# An antibody Fv against a cyanobacterial copper chaperone

The starting design is an antibody Fv that sits across helices and adjoining loops of its target, a copper-binding metallochaperone from Cyanophyceae. All structures and binding effects here are model predictions, so experiments might show something different.

Target sequence: MEFTITVPTIACEVCGQTITKAIQNHDQKAQVAVDIPSKVVSIQTTLSETALKNIITEAGHTPA

Starting design: VH: QVQLQQSGPRLVRPSQTLSLTCAISGDSITKGSVFWNWIRQSPSRGLEWLGYTIYIEKWYNDYAVSVKSRITVNPDTSRNQFTLQLNSVTPEDTALYYCARWFGAAPFDYWGQGTLVTVSS VL: QSALTQPASVSGSPGQSITISCTGTSSNVGYVDFVSWYQQHPDKAPKVLLYYVNKRISGVSSRFSGSKSGNTASLTISGLQAEDQADYHCSSLTSTEEVVFGGGTKLTVL

The predicted pose of the binder on its target:
């Protein structure tokens, strides 16, 4: 499953790495790409979109 | 409740190393998406960010350009604390030093109590 | 020299609104929407009020609001109260991913 989630609170490369790691802690095979200028996180995963948004929120960010 | 408790000497002589410790309670130093920072404040320069350490499968650091050649921020996972080490200090390093937490999108949401460090002969 | 420019002082009367500016460059305030505001009472550590330009930390009054246009961010305090008398600091993230602060603004409530 592929998902595109806008996370307006991403401001830096390391911020993107923290979100990537948070998702991969729940699905080790997830493919995650973070585009800092657009604030977009693209995810290939077996997780649901609701689970992804909860993971991002628990990492201290606000998904749209 | 997250609390940051600072310790370290208040007087340091020029050319020596300033060392401060920040002990963390109510949170883990390896908590994801948390940057563990040092910030200082002086009347002439106001607040200055110095640098951080963060755990993302390994430790990463970044430092302000103005101090990059002299600074190290070291985590200690066994004691749940992190240290500031600033080498070759001058009187211009005299300041009130804070440790501070940055969680996710919210920078500096918890601060230590502050440590006034005087650099003087 | 602070990287971000704030007025040294601002004053207002109880019940009024005031605005504190924070001016930088396209390499910091104008780079990304990563602007934060801190309140600091005498002899206390700073306390974060707003982050990401206009998002309030939990428990911060809605009297505090933020905005940004180009290279200038603003903190607006409405309905001024005596306890709002403090120093206010802005911060931003630079294009080299450093955190920079303004010089601070002393707010006096008359």

Numbering is sequential along each chain and follows no antibody scheme. Binder residues carry the label VH or VL.

VH covers the helical surface. VH F35 and I54 meet target V14, VH I56 lies against target Q17, T18 and K21, and VH E57 forms a salt bridge with that lysine. VH S33 hydrogen-bonds to target T18 and A59, while CDR-H3 reaches target T9, A59 and G60. VL lies along the target stretch from P8 to E13.

Each candidate is made from, and compared with, the parent sequence, meaning the best design so far.

## VH S33Y

This replacement in CDR-H1 is predicted to be harmful. The serine fits against target T18 and A59, hydrogen-bonding to the former and to the backbone of the latter. Tyrosine also has a hydroxyl, but probably holds it too far out to make the same bonds. The candidate has no reliable modelled placement and is set aside.

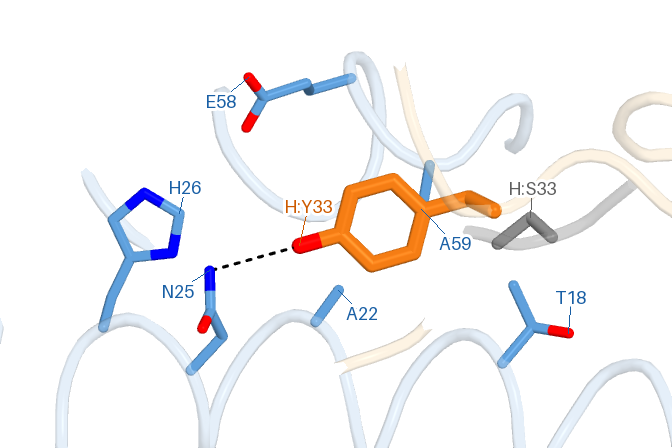
VH S33Y near target T18, A22 and A59, with the old side chain gray, the new one orange and target residues blue. In every panel, a dashed line is a polar contact in that particular model; the text follows the consensus of the predictions, so the two can differ.

## VH Y52F and VH G104A

Together, these replacements are predicted to be very harmful. In the parent sequence, VH Y52 grazes target V14, and VH G104 lightly touches target A59, G60 and H61. The candidate's contacts are uncertain. Alanine may crowd the target loop or disfavor a backbone shape open to glycine, but its effect cannot be separated from the loss of the tyrosine hydroxyl.

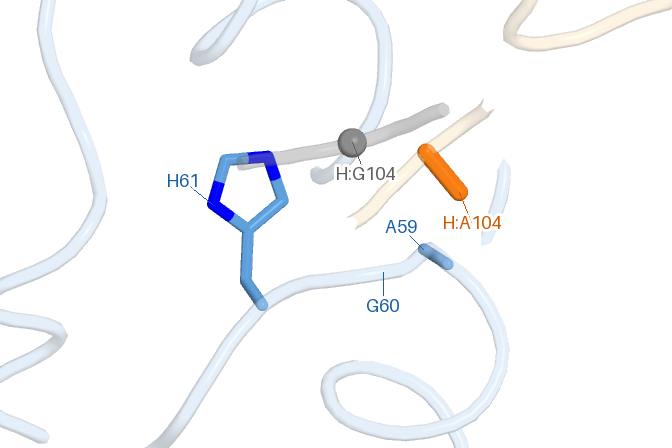
VH G104A beside target A59, G60 and H61.

## VH G104T and VL V32Q

The prediction for this pair is strongly harmful. Branched threonine replaces the glycine beside target A59 to H61, and a longer, polar glutamine replaces a valine that only brushes target A11 and K39. No dependable binding geometry emerges. Both candidates that lose VH G104 fare badly, which suggests a need for glycine, although neither tests it alone.

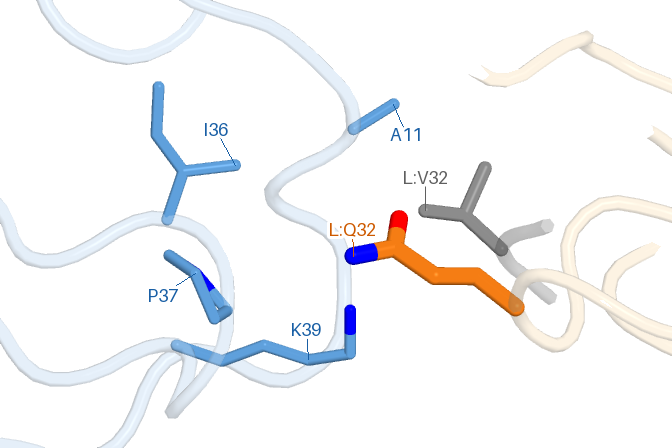
VL V32Q with target A11, I36, P37 and K39.

## VH Y52W

Tryptophan at this CDR-H2 position is predicted to be harmless, with no clear gain. The tyrosine's glancing contact with target V14 becomes fuller packing under the larger ring. That added contact brings no evident benefit, perhaps because VH F35 and I54 already cover the valine. The parent sequence keeps its tyrosine.

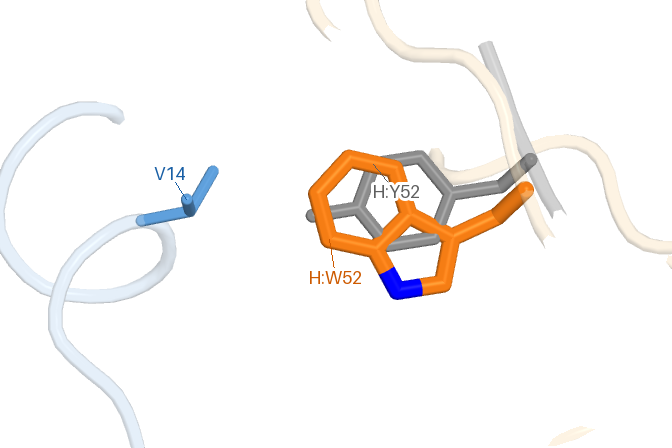
VH Y52W next to target V14.

## VH I56P

This candidate's replacement is predicted to be severely harmful. Isoleucine rests against target Q17, T18 and K21, neighbors on one face of a helix. Proline has less reach and restricts the backbone, so it may both remove packing and distort CDR-H2. The Fv can no longer be placed with confidence.

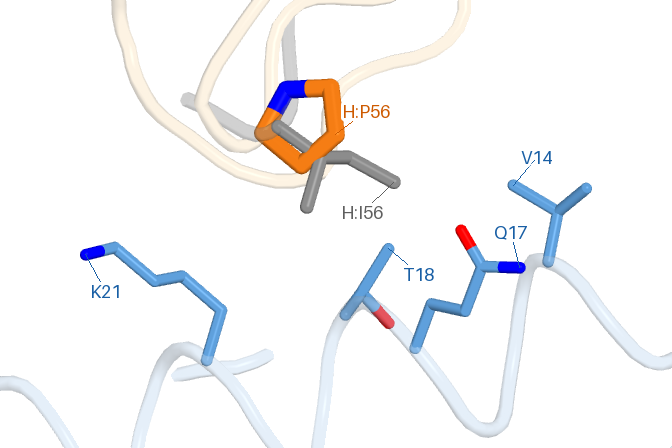
VH I56P laid onto the earlier design's pose, with target V14, Q17, T18 and K21.

## VH Y52F and VH I56L

A large harmful effect is predicted for this combination. The original residues skim target V14 and lie against target Q17, T18 and K21, respectively, while the new ones have no trustworthy contacts. Leucine matches isoleucine in size but branches differently, which may spoil the fit. However, VH Y52F has now appeared in two poor candidates and could also be responsible.

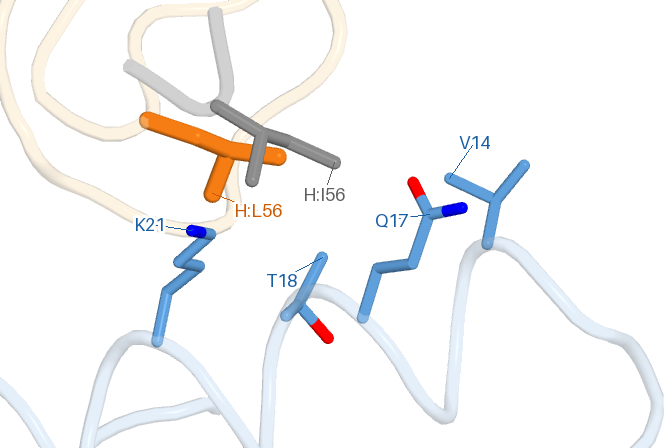
VH I56L facing target V14, Q17, T18 and K21.

## VH G32L

Leucine at this CDR-H1 position is predicted to be helpful. Glycine makes no lasting contact with the target, whereas leucine settles against target T18, K21 and A22. The methyl groups of threonine and alanine and the hydrocarbon stem of lysine offer a nonpolar patch, and covering it plausibly explains the gain. VH G32L enters the parent sequence.

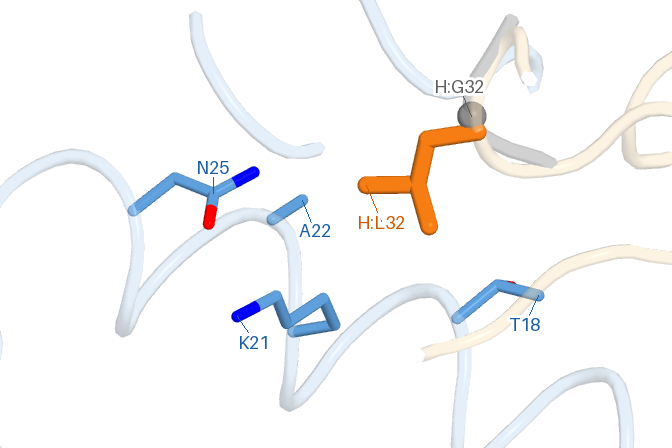
VH G32L with target T18, K21, A22 and N25.

## VH F103E

This CDR-H3 replacement is predicted to be highly harmful. Phenylalanine lies over target A59 and G60, whose small size lets a flat ring approach the backbone. With glutamate, the modelled complex is unreliable. The likely costs are the loss of the ring and the partial burial of a charge.

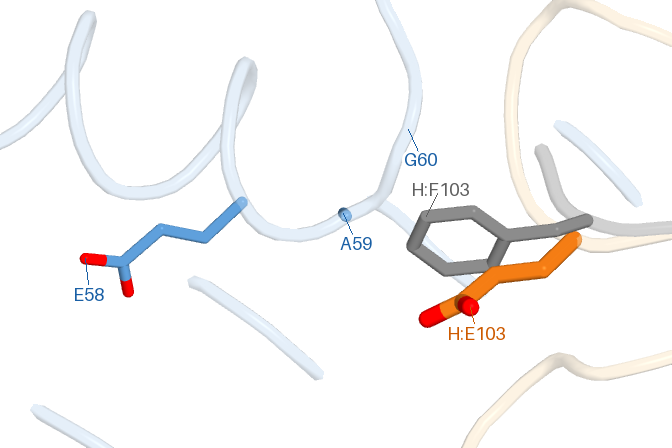
VH F103E superimposed on the earlier design's pose, near target E58, A59 and G60.

## VH F103K

Lysine at the same position is predicted to be very harmful too. It gives up the ring that covers target A59 and G60, and no convincing arrangement results, even with target E58 nearby as a possible partner. Since both charges fare badly, the site seems to need nonpolar packing.

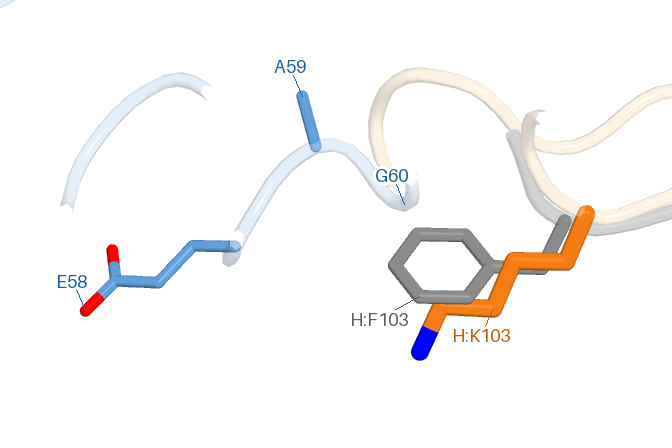
VH F103K near target E58, A59 and G60.

## VH L32R

Exchanging this leucine for arginine is predicted to be strongly harmful. Leucine covers target T18, K21 and A22, whereas the arginine candidate cannot be positioned reliably. A long, positively charged side chain probably suits that patch poorly and may be repelled by the target lysine. Leucine stays.

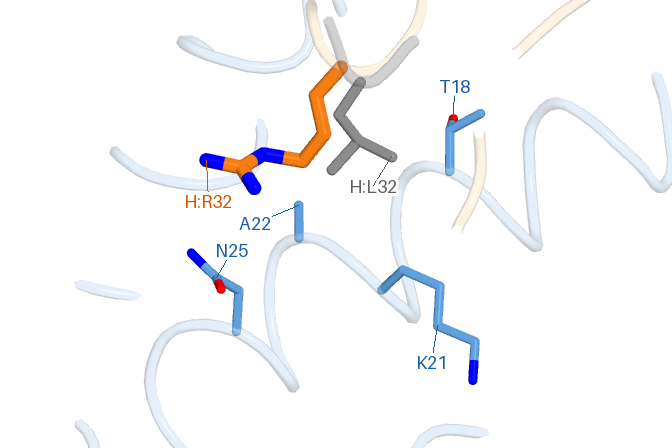
VH L32R beside target T18, K21, A22 and N25.

## VH F103N

With asparagine here, the predicted effect is severely harmful. The phenylalanine's contact with target A59 and G60 gives way to an uncertain interface. Asparagine is neutral, so charge alone cannot explain the losses at this position. All three polar replacements lack a broad hydrophobic face, which is the simplest common explanation.

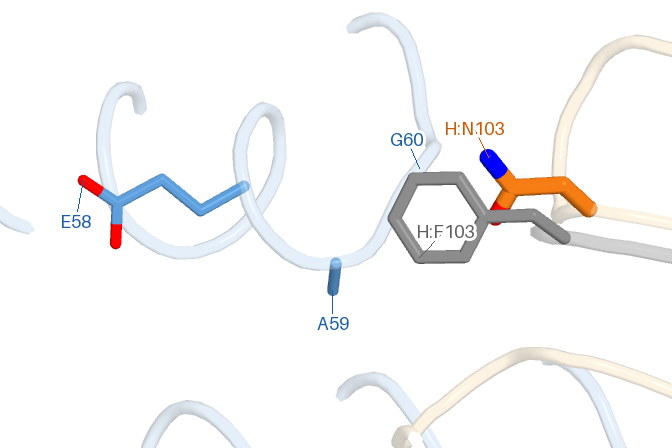
VH F103N with target E58, A59 and G60.

## VH Y60Q

This CDR-H2 replacement is predicted to be helpful. Tyrosine only just reaches target Q17, but glutamine forms a hydrogen bond with it. A flexible amide can act as donor or acceptor, and probably meets this polar partner more easily than a hydroxyl on a rigid ring. VH Y60Q is carried forward alongside VH G32L.

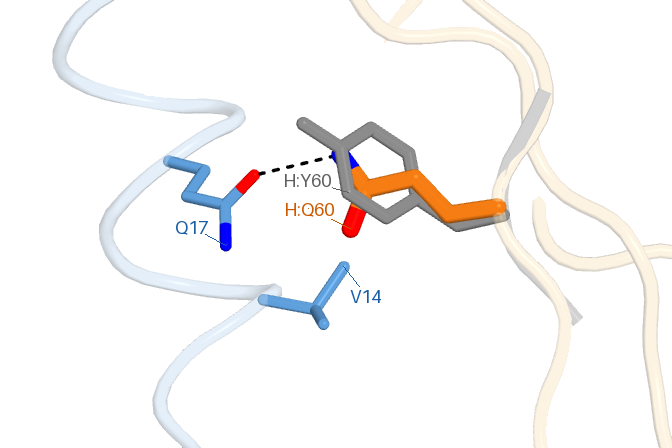
VH Y60Q with target V14 and Q17.

## VH S33L and VH E57L

These two leucines are predicted to be very harmful in combination. VH S33 hydrogen-bonds to target T18 and the A59 backbone, and VH E57 pairs with target K21. A leucine side chain can do neither job, and the candidate has no well-defined placement. Lost polar contacts are a likely cause, though the share of each replacement is unknown.

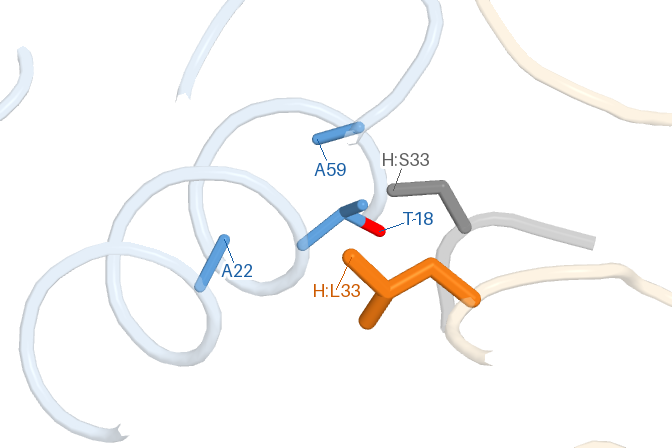
VH S33L near target T18, A22 and A59.

## VH L32H

Histidine in place of this leucine is predicted to be harmful. It still lies against target T18, K21 and A22, and it adds a hydrogen bond to the T18 backbone, so the contacts alone do not explain the decline. Stripping water from the polar ring may cost more than the new bond returns. The parent sequence retains leucine.

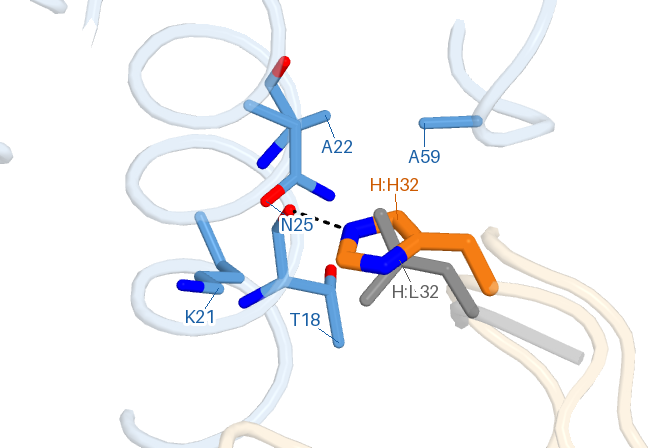
VH L32H among target T18, K21, A22, N25 and A59.

## VH L32D and VL Y52K

For this pair, the prediction is a large harmful effect. In the parent sequence, VH L32 covers target T18, K21 and A22, while VL Y52 rests on target T9 and hydrogen-bonds to its backbone. Both positions become charged, and the resulting contacts cannot be assigned with confidence. The result fits a nonpolar preference at VH position 32, but losing the VL ring could matter as much.

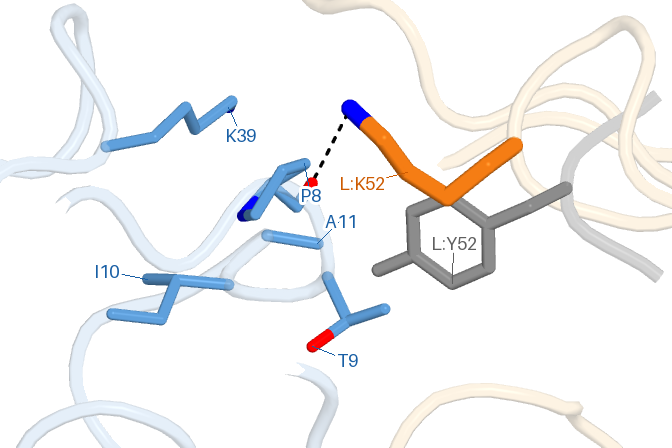
VL Y52K beside target P8, T9, I10, A11 and K39.

## VH I56Y

Tyrosine here is predicted to be highly harmful. Isoleucine fits against target Q17, T18 and K21, but no credible fit is found with the longer aromatic side chain. Taken with the proline result, this suggests a site that is selective about shape, where extra bulk is no substitute for a compact, branched residue.

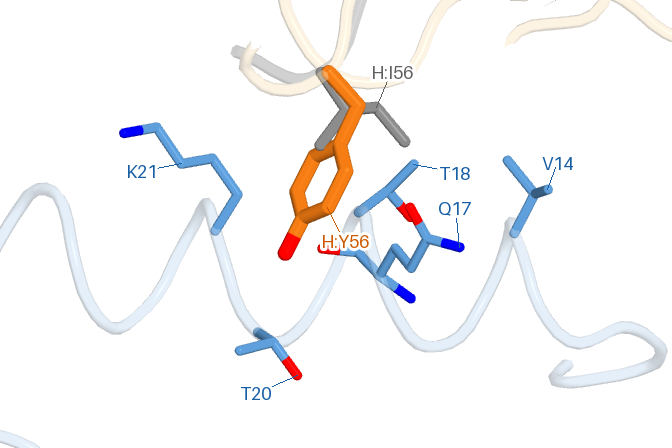
VH I56Y overlaid on the earlier design's pose, with target V14, Q17, T18, T20 and K21.

## VH E57D and VH A106Y

Made together, these replacements are predicted to be helpful. Aspartate is shorter than glutamate, yet it preserves both the packing and the salt bridge with target K21. In CDR-H3, tyrosine reaches target G60, whereas alanine has no persistent target contact. The gain could come from that ring, from a less flexible salt bridge, or from both, since neither replacement is tested alone. Both are kept.

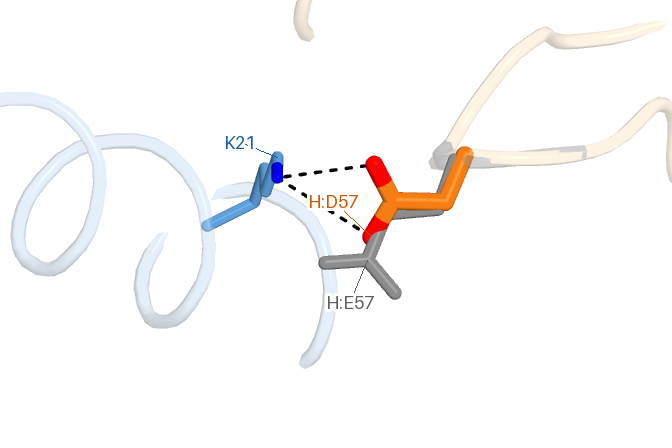
VH E57D with target K21.

## The design with VH G32L, E57D, Y60Q and A106Y

The best design of the series carries these four VH replacements and an unchanged VL. It is predicted to be far better than the starting design, and its interface is modelled with confidence.

Final sequence: VH: QVQLQQSGPRLVRPSQTLSLTCAISGDSITKLSVFWNWIRQSPSRGLEWLGYTIYIDKWQNDYAVSVKSRITVNPDTSRNQFTLQLNSVTPEDTALYYCARWFGAYPFDYWGQGTLVTVSS VL: QSALTQPASVSGSPGQSITISCTGTSSNVGYVDFVSWYQQHPDKAPKVLLYYVNKRISGVSSRFSGSKSGNTASLTISGLQAEDQADYHCSSLTSTEEVVFGGGTKLTVL

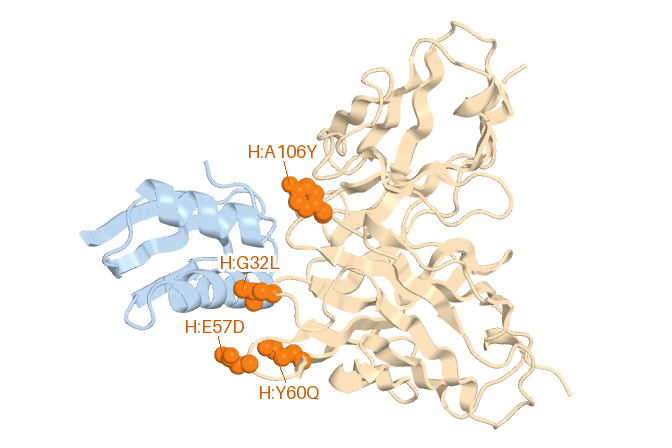
The whole final complex, with the target pale blue, the binder pale orange and side chains that differ from the start as orange spheres.

## What this target wants from a binder

Along the target helix from V14 to A22, the predictions favor well-fitted hydrophobic side chains. VH L32 and I56 share target T18 and K21, while VH F35 and I54 cover target V14. Specific polar partners complete this surface: a small hydroxyl at VH position 33 for target T18 and the A59 backbone, an acid at VH position 57 for target K21, and an amide at VH position 60 for target Q17.

Around target A59 and G60, the favored design uses aromatic rings and a close backbone approach. VH F103 and Y106 supply the rings, with firmer evidence for the phenylalanine. VH A105 makes a backbone hydrogen bond to target G60, and the neighboring VH G104 is probably best left as glycine. On the other target loop, VL Y52 covers P8 and T9, VL F34 and L93 meet A11, and VL E97 touches C12, although none of these VL residues is tested alone.

The predictions argue against charged or polar side chains at VH positions 32 and 103, bulk at VH position 33, and proline or tyrosine at VH position 56. An added contact or hydrogen bond does not guarantee a gain. The favored candidates keep the existing anchors and add suitable contacts from positions that previously made little or none.